Redesigning an antibody interface against a VapC ribonuclease

The starting design is an antibody Fv that sits against helices and adjoining loops of a VapC toxin family PIN domain ribonuclease from a Bryobacterales bacterium. All structures and binding changes here come from a computer model that scores predicted interfaces, and none is measured.

Target: MVAVDTNVLVRFLVDDDPDQSRAARALFASEAVWIPKTVILETNWVLCSLFGLTDVEVARALSRLLSVENVQIEDSTAVGDALALVERGMELADALHLLSRPRDARFVSFDKQLVRRARRAGADRVEELR

Starting design: VH: QVQLQESGPGLVAPSQSLSITCTVSGFSLTSGGVNWVRQPPGKGLEWLGMIKSDGTANYNSALKSRLSISKDNSKSQVFLKMNSLHTDDTARYYCARRSSPDKLYWGQGTTLTVSS VL: DIVLTQSPASLSASVGETVTITCRASGNLNNELAWYQQKQGKSPQLLVYYANNLGDGVPSRFSGSGSGTQYSLKINSLQPDDFGSYYCQHHGKDLKTFGGGTKLEIK

The predicted pose of the binder on its target:
């Protein structure tokens, strides 16, 4: 089993240059791959900020990893639920923070937009701190 | 091979409009975005904007009232349009594309001169 | 919008020297900072992205560092091919901004 960093995952996901992606794809074809939750978050950032992909496009690409047989993602239930919230209008960082809380915890933020988007996406126990 | 090539009118009068085309090859415009950057003679680089994979665009805040970026995925072309040209818009115009986290491809650029 | 201030605006140095160029931001960049090299008459080339990651084929004598609002590019043991202009860039998700540039000239 191998853990991968952000650069390896990005090269696996983006096929602009087959030579650059070949080593990453060979690794994913030959090994059991474990992906940290923090690498998922950083990969989303890199693809949006450097590659000009949209939040929803990246969320869909990352969600497909959850169904790859030899890939395991840290806290995969929370990550999967967070990616679904992105498709409903949340940013991934916010969704991951929200879904990483203990089941009974309230989530509190000064960010009105976060609270509004979370409620619109169907999240509960999300409150603005005033 | 990833390649980008800019083509434009070369010389344009003030108050008219600019249209520059970036023709790309070796990648799909649906797999990521393309940036536009300009450089006035003897001066620094200025980011103009980008078009994302889904066709939405973001612009430099100071120029956005005059800029429009669009694309044609089937022709592998990205278009930069700028209205109400000034002599200060004289510059070399580049398009650029990130192909991996550590690799960015640039066109050779095309020169626009705005002069009466 | 983020404003980037590069210093120095110009720098003269000899082959074999070590130089440092700085980039200060008006707000936290969260390491979304790139460095570019541009030789006269050529397109810019990526040197560093995400503050400290080297671009493809960039020699290890180049290094980026910094966080928050302050970032640096260090060039160890200058080579003749290193003379030219250097730019920092904030590569934000929605907006990008270049610094004013630093011209590195042979002494």
């Amino acid at each position: 089993m191998v853990a991968v960093d952000t650069n390896v995952l990005v090269r696996f996901l983006v096929d602009d240059d087959p030579d650059q992606s070949r080593a990453a794809r060979a690794l994913f074809a030959s090994e059991a791959v474990w992906i940290p939750k923090t690498v998922i978050l950083e990969t989303n950032w890199v693809l949006c900020s450097l590659f000009g992909l949209t939040d929803v496009e990246v969320a869909r690409a990352l969600s497909r990893l959850l169904s790859v047989e030899n890939v395991q993602i840290e806290d995969s239930t929370a990550v999967g639920d967070a990616l679904a919230l992105v498709e409903r209008g949340m940013e991934l960082a916010d969704a991951l923070h929200l879904l990483s809380r203990p089941r009974d915890a309230r989530f509190v933020s000064f960010d009105k937009q976060l609270v509004r988007r979370a409620r619109r996406a169907g999240a509960d126990r999300v409150e603005e701190l005033r | 091979q990833v390649q980008l090539q800019e083509s434009g009118p070369g010389l344009v009068a003030p108050s008219q409009s600019l249209s520059i085309t970036c023709t790309v090859s070796g990648f799909s415009l649906t797999s990521g975005g393309v940036n536009w950057v300009r450089q006035p003679p003897g001066k620094g680089l200025e980011w103009l904007g980008m078009i994302k994979s889904d066709g939405t665009a973001n612009y430099n805040s100071a120029l956005k009232s005059r800029l429009s970026i669009s694309k044609d995925n089937s022709k592998s072309q990205v278009f930069l349009k700028m209205n109400s040209l000034h002599t200060d818009d004289t510059a070399r115009y580049y398009c650029a594309r990130r192909s991996s986290p550590d690799k960015l491809y640039w066109g050779q650029g095309t020169t626009l001169t705005v002069s009466s | 919008d983020i404003v980037l201030t590069q210093s120095p605006a110009s720098l003269s140095a000899s082959v074999g020297e070590t130089v440092t160029i700085t980039c200060r931001a008006s707000g936290n960049l969260n390491n979304e900072l790139a460095w570019y090299q541009q030789k006269q008459g050529k397109s810019p080339q990526l040197l560093v992205y995400y503050a400290n990651n080297l671009g493809d084929g960039v020699p290890s004598r180049f290094s980026g560092s910094g966080s928050g609002t302050q970032y640096s590019l260090k060039i160890n043991s200058l080579q003749p091919d290193d003379f030219g202009s250097y730019y920092c860039q904030h590569h934000g998700k929605d907006l990008k901004t270049f610094g004013g540039g630093t011209k590195l000239e042979i002494k």

HC and LC mark the binder's heavy and light chains, each numbered sequentially. HC G33 and HC S53 form backbone hydrogen bonds with target F51 and G52, while HC R97 and HC D102 form salt bridges with target D16 and R11. The light chain covers the helix carrying target W45, S49 and L50. Each candidate is compared with its parent, the best design so far.

The first candidate is HC G32->L + LC Y49->N. The glycine grazes target F51 and L53, and the framework tyrosine grazes target L50. Predicted affinity falls, and the pair is dropped. The model cannot place this variant reliably. Leucine may crowd the neighbouring backbone bond, but either replacement could be responsible.

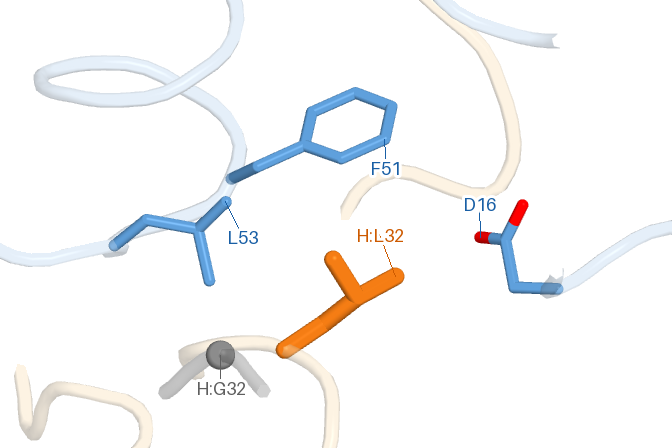
HC G32->L beside target D16, F51 and L53, with the old side chain gray, the new one orange and target residues blue. Only one of the repeated predictions is pictured each time, with dashes for its possible hydrogen bonds; the text follows the consensus of the predictions, so the two can differ.

Next comes HC S31->P + LC Y50->L. The serine, in CDR-H1, brushes target D16 and L53, while the tyrosine, in CDR-L2, rests on target W45. This candidate ranks worse and is set aside. With no dependable pose, there are no contacts to explain why, though proline could distort its loop.

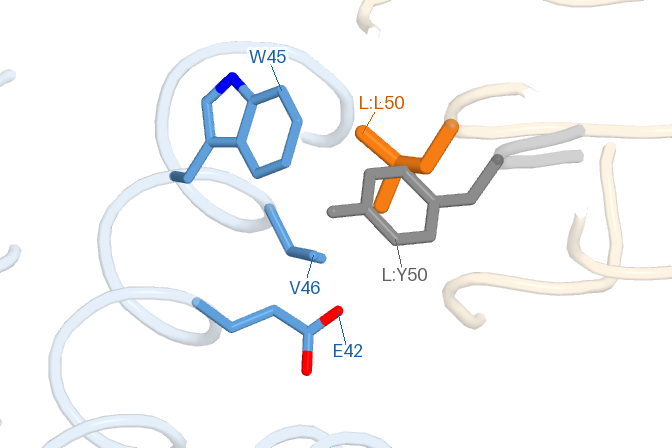
LC Y50->L beside target E42, W45 and V46.

HC G33->D + HC K103->E replaces the glycine bonded to target F51 and a CDR-H3 lysine at the edge of target D16's loop, in faint contact with target D17 and Q20. It is predicted to bind far worse, so the parent stays. Its placement is uncertain. The glycine site may lack room for a side chain, and glutamate may repel target D17.

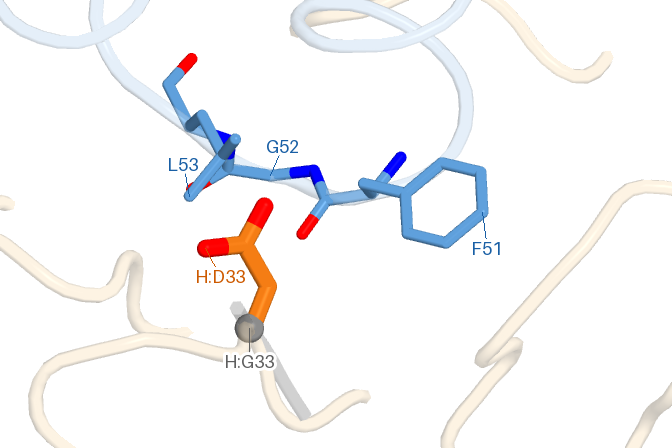
HC G33->D laid onto the parent's pose, with target F51, G52 and L53.

In HC Y105->T + LC Y50->I, the first tyrosine skims target D17 from CDR-H3, and the second lies against target W45. Predicted affinity rises, making this the new parent. Isoleucine keeps the tryptophan contact, while threonine has no lasting partner on the target. Elsewhere, HC P101 gains contact with target R11, and LC H91 hydrogen-bonds to target S49. The interface may be settling more snugly, though neither replacement can take sole credit.

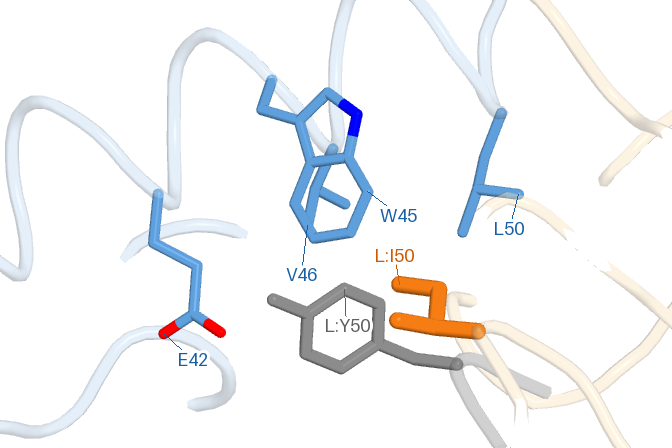
LC Y50->I among target E42, W45, V46 and L50.

HC G33->N changes only the CDR-H1 glycine whose backbone pairs with target F51. The candidate is far inferior by the score and is discarded, with no trustworthy pose. Since neutral asparagine fares badly, as the aspartate candidate did, charge alone is an unlikely cause. The site probably needs glycine's small size or backbone freedom.

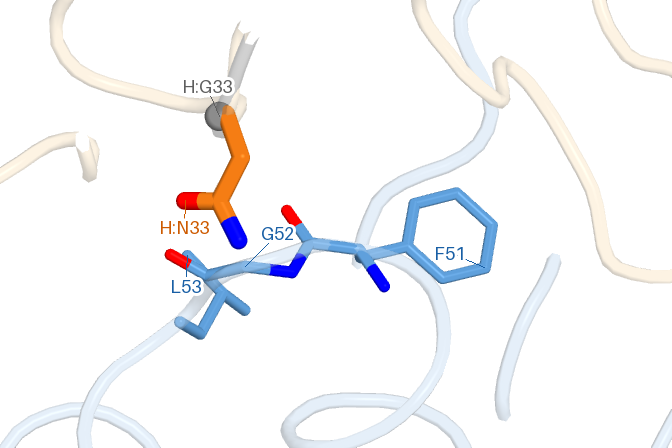
HC G33->N laid onto the parent's pose, with target F51, G52 and L53.

HC D54->T alters a CDR-H2 aspartate that leans on target T54. Predicted affinity is about the same, and the parent is retained. Threonine keeps that contact and also reaches target E57, suggesting that a negative charge is dispensable here.

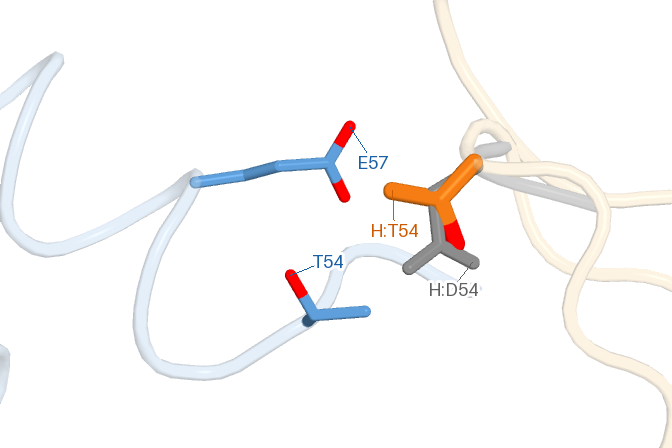
HC D54->T next to target T54 and E57.

LC N30->L + LC G92->H involves residues in CDR-L1 and CDR-L3 that only just reach target W45 and S49, respectively. The pair is predicted to be harmless, but offers no gain and is not kept. Both contacts remain marginal, so the new side chains apparently find little to hold.

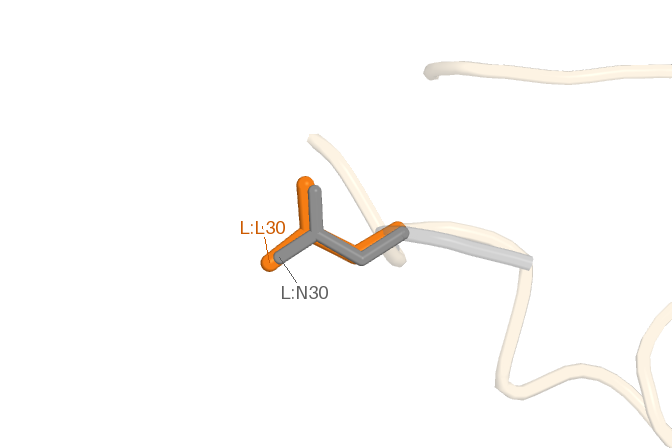
LC N30->L, with no target residue close enough to draw.

HC R97->K swaps one positive residue for another at the CDR-H3 salt bridge to target D16. The replacement is predicted to be harmful, and arginine stays. Lysine preserves the bridge, yet LC H91 loses its hydrogen bonding to target S49. Arginine's broad, flat tip may help position the loops in a way that charge alone cannot.

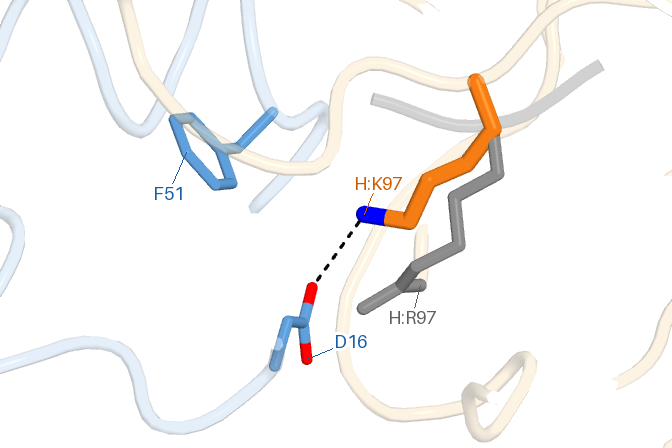
HC R97->K near target D16 and F51.

Also in CDR-H3, HC S99->T + HC D102->Y changes a serine that brushes target D16 and D17 and the aspartate paired with target R11. It ranks worse and is dropped. Threonine makes only glancing contacts, and tyrosine lies against target R11 without a salt bridge. Some packing appears elsewhere, but LC H91 loses its bonds to target S49 and LC K93 leaves target C48. The lost polar interactions may together outweigh the gains.

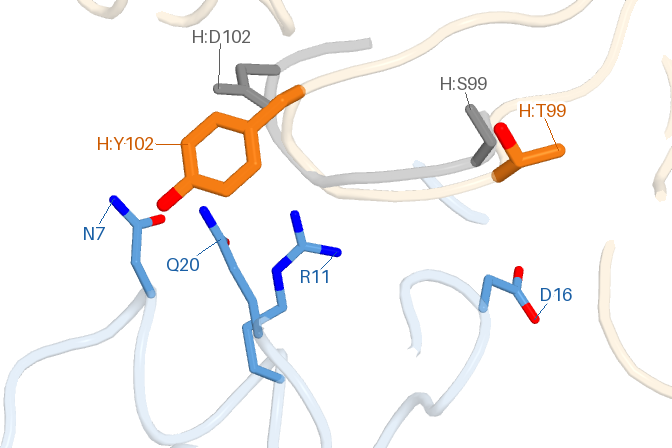
HC S99->T + HC D102->Y with target N7, R11, D16 and Q20.

LC G55->A adds a methyl group at a CDR-L2 position with no consistent target contact. The ranking hardly moves, and the parent stands. Alanine does not engage the target either, which probably explains the result.

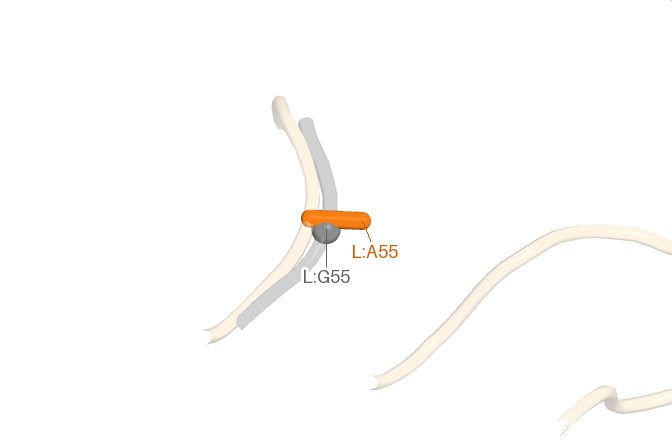
LC G55->A, with no target residue near enough to show.

HC R98->W replaces a CDR-H3 arginine lying across target L50 and F51. This candidate is predicted to bind better and becomes the parent. Tryptophan covers the same hydrophobic pair, which plausibly suits an aromatic ring more than a charged group. HC M50 also gains contact with target G52. The improvement comes despite the loss of HC P101's packing and HC D102's salt bridge with target R11, and of LC H91's backbone bond to target S49.

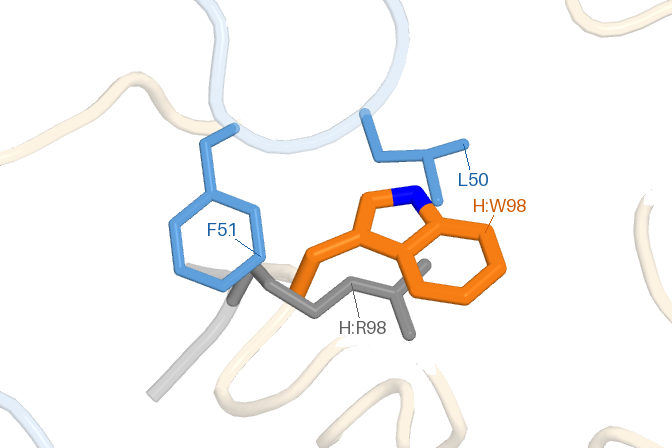
HC R98->W against target L50 and F51.

Further along that loop, HC P101->I changes a proline nestled against target N7, V10 and V46. Predicted affinity rises, and the replacement is carried forward. Isoleucine retains those partners and adds target T6. HC S99 gains packing and a backbone bond with target D16, and the bridge from HC D102 to target R11 returns. The branched side chain likely fills this largely nonpolar patch more fully, while removing proline may let the loop adjust.

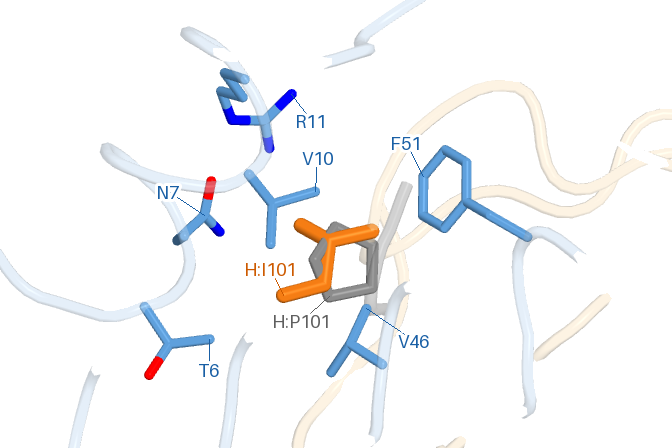
HC P101->I among target T6, N7, V10, R11, V46 and F51.

HC L29->S + LC E32->F replaces a CDR-H1 leucine without regular target contact and a CDR-L1 glutamate that both touches and hydrogen-bonds to target W45. It ranks about level with the parent and is not adopted. Phenylalanine keeps the packing but loses the bond, and serine grazes target D16. Hydrogen bonds appear elsewhere, to target N7, D16 and S49, while HC V2 and HC S99 stop packing against target D16. These changes may simply cancel.

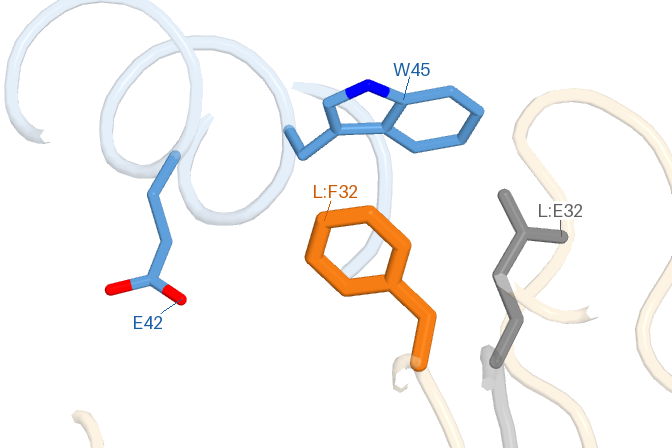
LC E32->F beside target E42 and W45.

HC K52->R + LC L33->I changes a CDR-H2 lysine resting on target G52 and a CDR-L1 leucine with no stable target contact. The candidate is superior by the score, and both replacements are kept. Arginine holds the original contact and hydrogen-bonds to the backbone of target C48 and L53, while LC Y49 gains a bond to target N7. Isoleucine stays out of the interface. Arginine's extra hydrogen-bond donors offer a plausible explanation, but the replacements are not tested separately.

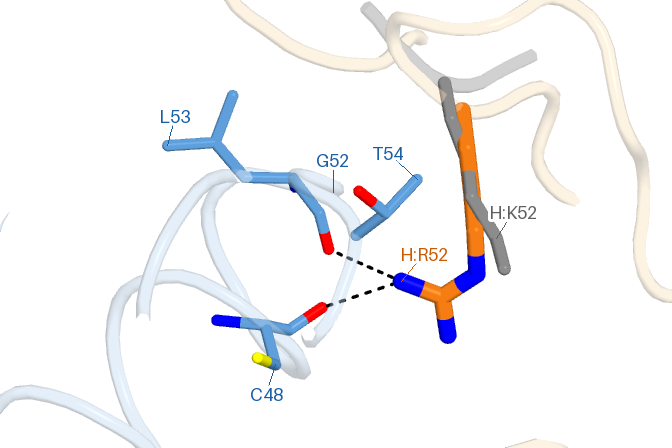
HC K52->R with target C48, G52, L53 and T54.

That candidate is the best overall and ranks far better than the start, with a confidently predicted interface. It carries HC K52->R + HC R98->W + HC P101->I + HC Y105->T + LC L33->I + LC Y50->I.

Final design: VH: QVQLQESGPGLVAPSQSLSITCTVSGFSLTSGGVNWVRQPPGKGLEWLGMIRSDGTANYNSALKSRLSISKDNSKSQVFLKMNSLHTDDTARYYCARWSSIDKLTWGQGTTLTVSS VL: DIVLTQSPASLSASVGETVTITCRASGNLNNEIAWYQQKQGKSPQLLVYIANNLGDGVPSRFSGSGSGTQYSLKINSLQPDDFGSYYCQHHGKDLKTFGGGTKLEIK

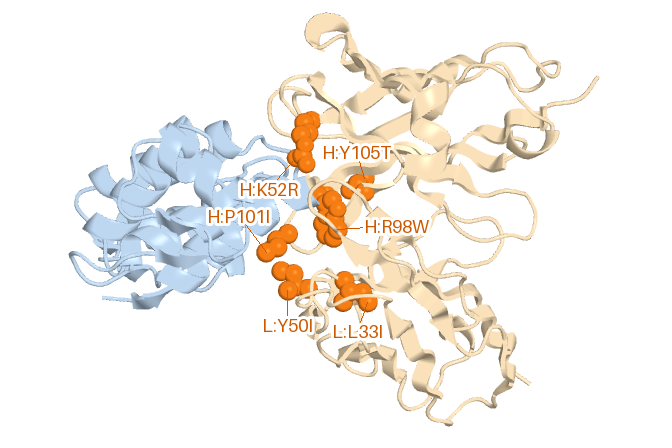
The final complex, with the target pale blue, the binder pale orange and side chains that differ from the start as orange spheres.

Against this target, the predictions favor hydrophobic side chains in CDR-H3: tryptophan at HC 98 over target L50 and F51, and isoleucine at HC 101 against target V10 and V46. They favor a close approach to the target backbone from C48 to L53, served in the best design by HC G33, HC R52, HC S53 and LC K96. Around this core, HC R97 and HC D102 complement the charges of target D16 and R11, while LC E32 and LC I50 meet target W45.

The predictions argue most strongly against replacing the glycine at HC 33. They also disfavor lysine at HC 97 and, on weaker evidence from paired replacements, proline at HC 31, bulk at HC 32 and tyrosine at HC 102.